The target is a tautomerase family protein from Parvibium lacunae.

Target sequence: MMMALVRVDFHESRPPDFQEKIGEIITQVMREVLKVPDAENYVIAEAHSHTAVCHQPGVLDDAQRAQIVFIQITLNQGRTTDLKQAFYAELKQRMQEQLGVSTSAIYINLVEVDRANWAFA

Starting nanobody, numbered sequentially along the chain: QVQLQESGGGLVQAGGSLRLSCAASGSISSANTVGWYRQAPGKQREFVAISTRSRKFYAGSVKGRFTISRDNAKNTVYLQMNSLEPEDTAVYYCNVDLNRKDYWGQGTQVTVSA

Co-folded model of the target and the binder:
């Protein structure tokens, strides 16, 4: 019963298969740790040019922009802090091990919502 | 298809120990995660312990008292529960994620009396 929307945003310099691989890893960890079924998990993974990462001058250099991976997950509320920490740790570890992504470059945001905030097709 | 059967629950006095076992009907050696969850009367099922291939995670309320482990040769997942408290009273469920599916046992009752 657990709806989830996932946005993964990263730099276009990532390898051509990065989009597919990161989506698979995120889906696996969400299923295994957060108990979100595959059928209720919608993932959009998108590569972006340098200019898409906008912030004030001097905050990020080109290397930092190329490395950052943003992951925003909207899901229903009710999970404990300890379970969320387990999720962050496991996801970051698998991304580092399987994709070579530095854990310091991974930004994860959980947006918890009430079940009433969804409209399903 | 894998079936999971918990055992080792029962009545125990506060301060006591129990070891829960979860026997799988098939191999769990390829499972990336195994876990234990619990549900007290009138409460939602809650996370107790998760073991990945490289790490173990525990709910704060049980950290230092409970230990998850598994024996792949016996297709069994364990939860060692020490220093039990009345608030640990719940039905405990085994969980295994295998072949992109979650498998759950039917649960075993643990009751901790004061």

All structures and effects of mutations are computed predictions rather than measurements.

In our computational screen, serine in place of the binder's Arg55 is predicted to strengthen binding. Both residues hydrogen bond from CDR2 to target Gln93, and binder Phe57 gains contact with target Glu90. The smaller side chain may let the loop settle against this helix. The variant becomes the parent, the design on which further mutations are made.

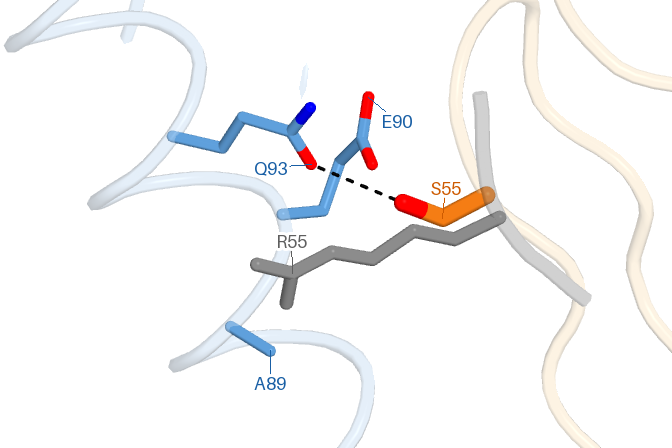
Serine (orange) in place of Arg55 (gray), with target Ala89, Glu90 and Gln93 (blue). The close-ups each come from a single predicted structure, whose polar contacts are dashed; the text counts only contacts that most of the models share.

The next variant puts arginine in place of Ser54, tyrosine in place of Phe57 and glutamate in place of Asp102, and the predicted effect is favorable for binding. In CDR2, Arg54 trades a hydrogen bond to target Gln93 for salt bridges to target Glu90 and Glu97, despite approaching the target's like-charged Arg94. Tyr57 keeps the ring contacts with target Ala86, Ala89 and Glu90 and adds hydrogen bonds to Glu90, including its backbone. In CDR3, Glu102 retains the salt bridge to target Lys35 and also reaches target Arg31. The contributions cannot be separated, and all three mutations are carried forward.

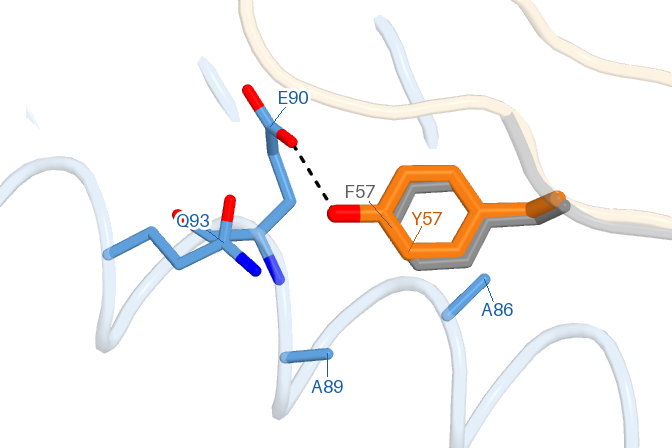
Tyrosine in place of Phe57, with target Ala86, Ala89 and Glu90.

Against the target, asparagine in place of Tyr57, glutamate in place of Asp97 and lysine in place of Arg100 make for a far worse predicted binder. In the parent, Tyr57 lies against a target helix, while CDR3 residues Asp97 and Arg100 pair with target Arg31 and Asp38, respectively. The variant cannot be placed reliably on the target, so its contacts are unknown, and it is discarded.

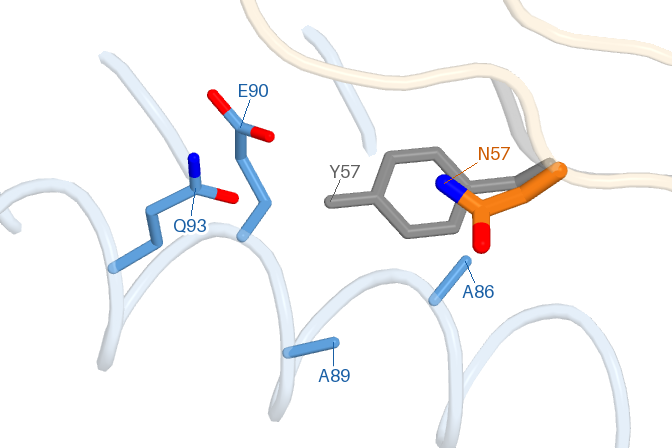
Asparagine in place of Tyr57, with target Ala86, Ala89 and Glu90.

When leucine in place of Tyr57 is introduced alone, predicted binding declines sharply, again without a dependable binding geometry. Leucine is hydrophobic but lacks the flat ring and hydroxyl, suggesting that the surface around target Ala86, Ala89 and Glu90 needs more than nonpolar bulk. Tyr57 stays.

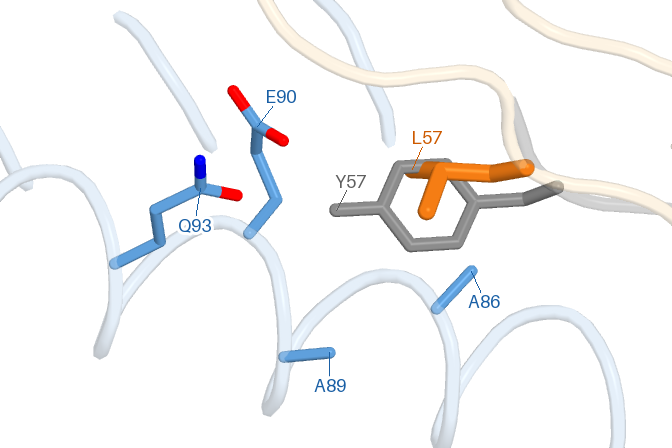
Leucine in place of Tyr57, with target Ala86, Ala89 and Glu90.

Serine in place of Ala31, in CDR1, is predicted to strengthen binding. Neither residue touches the target consistently. Elsewhere, binder Arg100 gains a salt bridge to target Glu24, binder Arg54 loses contact with the like-charged target Arg94, and binder Asn32 loses its hydrogen bond to target Glu32. The benefit may therefore be indirect. This variant becomes the parent.

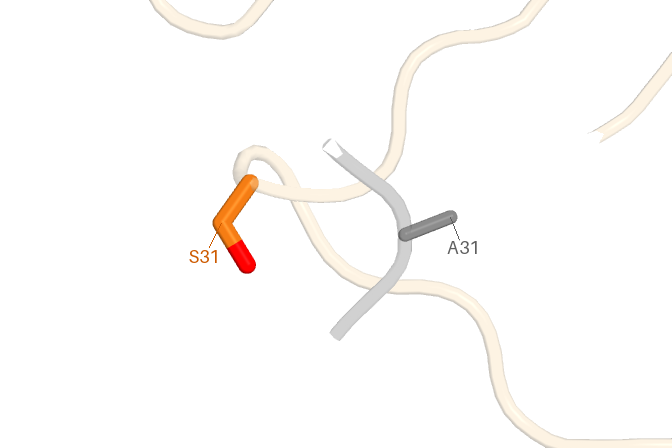
Serine in place of Ala31, with the old binder laid onto the new pose and no target residue close enough to draw.

For aspartate in place of Asn32, the computed effect is neutral for binding. This CDR1 position has no stable target contact in either parent or variant, which may explain why the added charge matters little. The mutation is not kept.

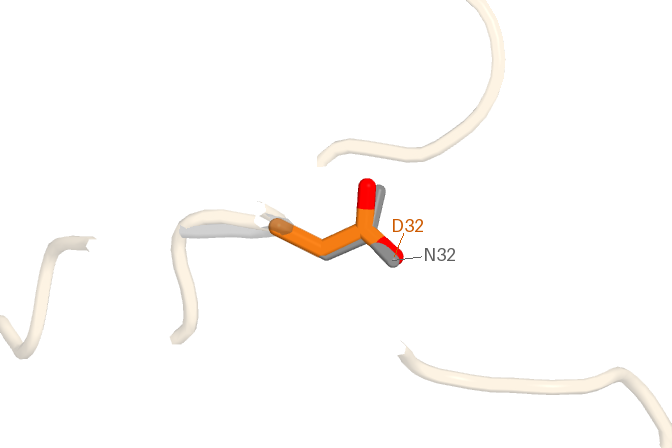
Aspartate in place of Asn32, with no target residue close enough to draw.

Leucine in place of Ser55 makes for an essentially unchanged binder in the prediction. The parent's serine now only grazes target Glu90. Leucine rests against target Gln93, but binder Arg54 loses its packing against target Glu97, possibly offsetting the gain. Ser55 is retained.

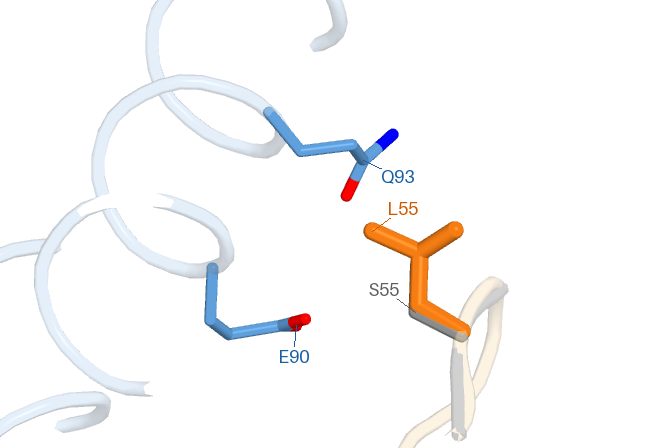
Leucine in place of Ser55, with target Glu90 and Gln93.

When phenylalanine in place of Thr52, threonine in place of Ser55 and glutamine in place of Arg100 are introduced together, predicted binding declines steeply. In CDR2, Phe52 reaches target Val33 but gives up the hydrogen bond to target Glu90, and Thr55 makes only marginal contact. Gln100 loses the salt bridges to target Glu24 and Asp38, while binder Arg54 disengages from target Gln93 and Glu97. Lost polar contacts plausibly contribute, although no single mutation can be blamed. None is kept.

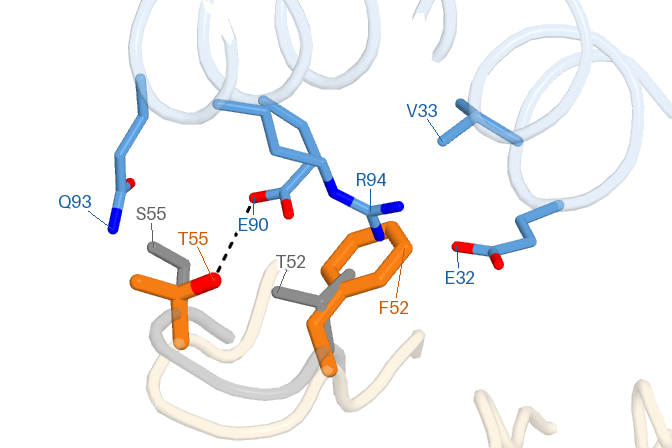
Phenylalanine in place of Thr52 and threonine in place of Ser55, with target Val33, Glu90 and Gln93.

In the screen, tyrosine in place of Glu102 is predicted to leave binding about the same. The salt bridge to target Lys35 gives way to a hydrogen bond with its backbone and added contact with target Pro37. Binder Asn95 gains packing against that lysine as binder Trp104 loses it. The exchanges appear to balance, and Glu102 stays.

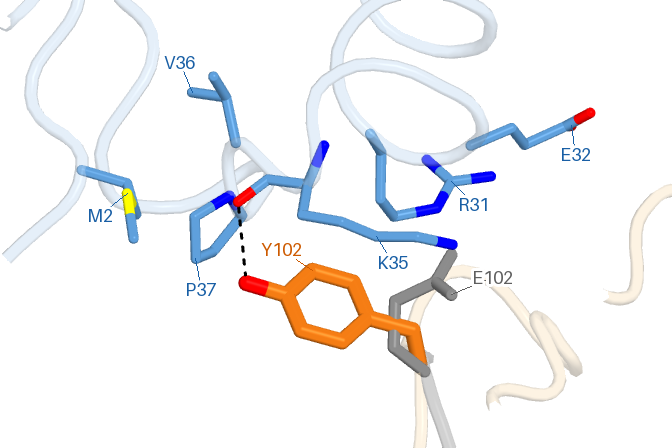
Tyrosine in place of Glu102, with target Arg31, Lys35 and Pro37.

The modelled effect of lysine in place of Arg100 is neutral for binding. Lysine keeps the positive charge and the contact with target Arg31 but loses the salt bridges to target Glu24 and Asp38, suggesting that these pairings are dispensable. The parent is unchanged.

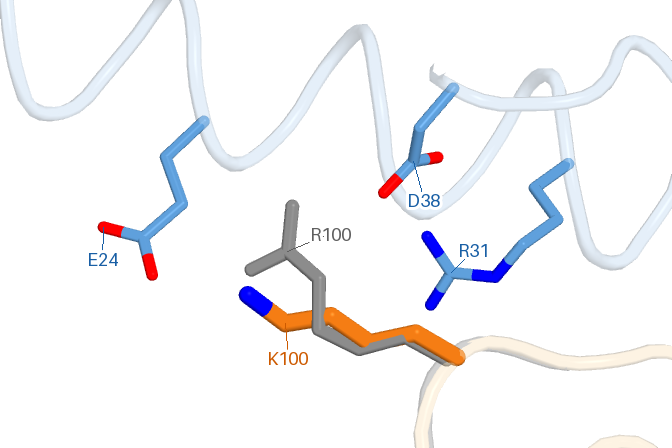
Lysine in place of Arg100, with target Glu24, Arg31 and Asp38.

Aspartate in place of Tyr57 makes for a much worse predicted binder, whose position on the target is uncertain. The mutation removes the ring that covers target Ala86 and Ala89 and would put a negative charge near target Glu90. Because uncharged leucine also fares badly, losing tyrosine is probably damaging enough without repulsion. The variant is dropped.

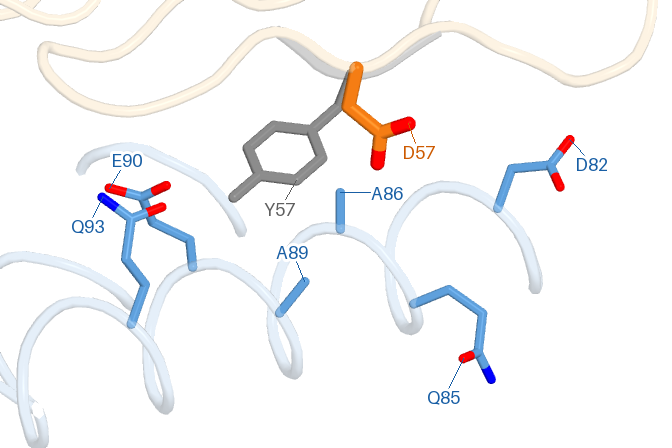
Aspartate in place of Tyr57, laid onto the parent's pose, with target Ala86, Ala89 and Glu90.

With lysine in place of Thr33, phenylalanine in place of Tyr57 and glutamine in place of Arg100, computed binding falls sharply. In CDR1, Lys33 hydrogen bonds to the backbone of target Glu32, the residue that threonine engaged, but brings a like charge near target Lys35. Phe57 preserves the ring contacts without the hydrogen bonds to target Glu90, and Gln100 forfeits arginine's salt bridges. Binder Asp97 gains a salt bridge to target Lys35, while binder Tyr37, Ile50 and Arg54 each lose packing. Any of the mutations could contribute, and none is carried forward.

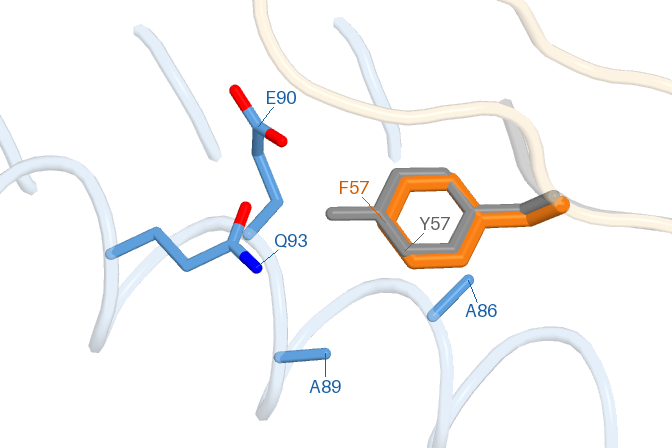
Phenylalanine in place of Tyr57, with target Ala86, Ala89 and Glu90.

Asparagine in place of Lys101 is predicted to leave binding essentially unchanged. Either residue at this CDR3 position only brushes target Arg31, and binder Arg54 loses contact with target Gln93 at no evident cost. Lys101 is retained.

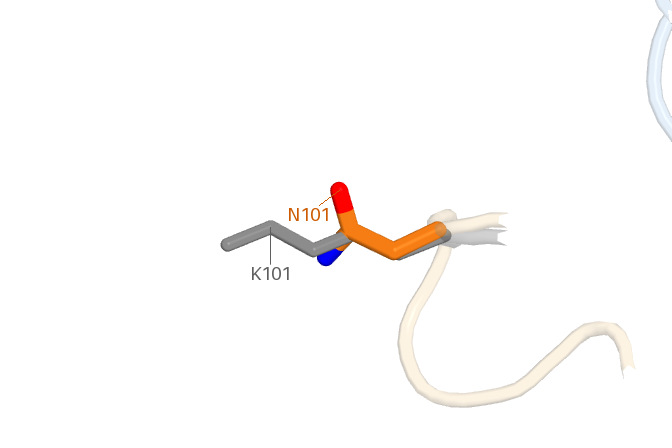
Asparagine in place of Lys101, with no target residue close enough to draw.

For tyrosine in place of Thr33, tryptophan in place of Tyr57 and lysine in place of Arg100, the predicted effect is strongly unfavorable. Tyr33 extends beyond target Glu32 to Val33 and Lys35, while binder Ile50 loses contact with target Val33. Trp57 covers target Ala86 and Ala89 but no longer engages Glu90. Lys100 again lacks the salt bridges, but its neutral result alone points toward the other mutations or the combination. The parent stands.

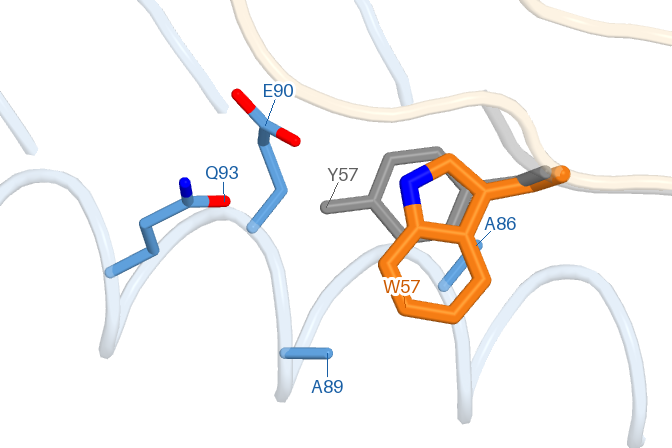
Tryptophan in place of Tyr57, with target Ala86, Ala89 and Glu90.

Leucine in place of Ile50, arginine in place of Tyr57 and isoleucine in place of Ala59, all in CDR2, make for a far worse predicted binder. Leu50 preserves contact with target Val33, and Ile59 meets target Asp82 more fully than alanine does. Arg57 lies against target Ala86 and Ala89 but loses Glu90, a plausible cause that this variant does not isolate. The mutations are discarded.

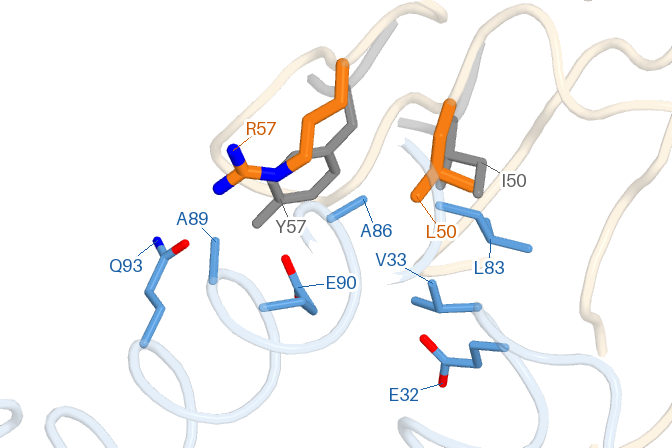
Arginine in place of Tyr57 and leucine in place of Ile50, with target Val33, Ala86, Ala89 and Glu90.

When glutamate in place of Asp97 is introduced alone, predicted binding declines. Both side chains form a salt bridge with target Arg31 and sit against the like-charged target Glu32, so the contacts do not explain the difference. Asp97 stays.

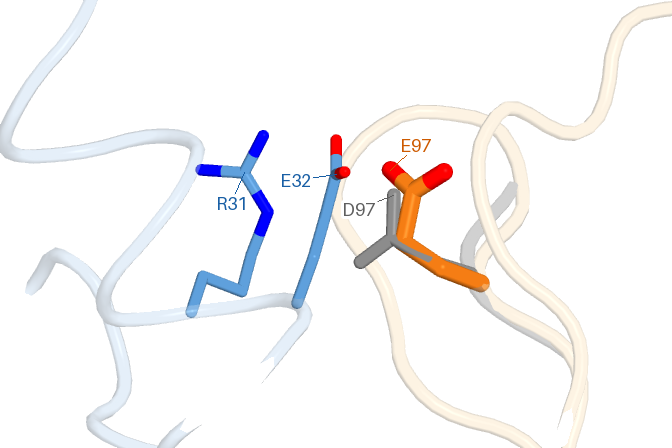
Glutamate in place of Asp97, with target Arg31 and Glu32.

The best design overall carries Ser31, Arg54, Ser55, Tyr57 and Glu102. It is predicted to bind far better than the starting nanobody, with a confidently modelled interface.

Final sequence: QVQLQESGGGLVQAGGSLRLSCAASGSISSSNTVGWYRQAPGKQREFVAISTRRSKYYAGSVKGRFTISRDNAKNTVYLQMNSLEPEDTAVYYCNVDLNRKEYWGQGTQVTVSA

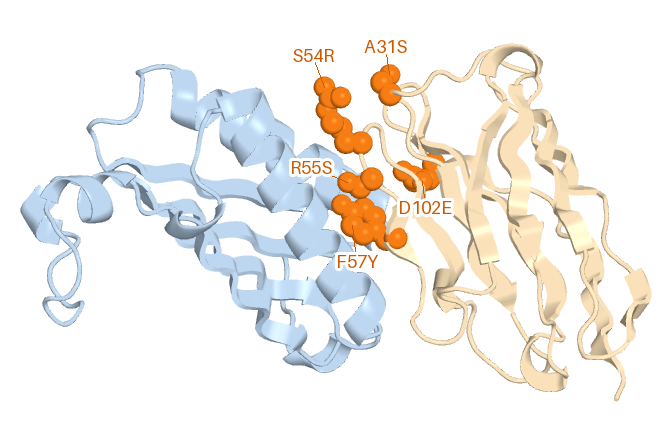
The final complex, with the target pale blue, the binder pale orange and side chains that differ from the start as orange spheres.

The predictions most clearly favor tyrosine at binder position 57, where it covers target Ala86 and Ala89 and hydrogen bonds to Glu90. Every variant that replaces it fares far worse, although only leucine and aspartate are tested alone. Along the same helix, the favored design pairs Thr52 with target Glu90 and Arg54 with target Glu97. Serine is preferred to arginine at binder position 55, where leucine is also tolerated, and to alanine at position 31.

On the other side of the site, the predictions favor an acidic CDR3 face, with Asp97 meeting target Arg31 and Glu102 meeting target Lys35, although tyrosine serves about as well at 102. Either arginine or lysine suits binder position 100. Binder Thr33 and Asn95 hydrogen bond to target Glu32 and Lys35, respectively, and binder Tyr37, Phe47, Ile50 and Trp104 supply packing. The predictions argue against replacing the binder's Tyr57 or lengthening Asp97 to glutamate. Large residues at binder positions 33 and 52, and glutamine at 100, also warrant caution, though that evidence comes only from combined mutations.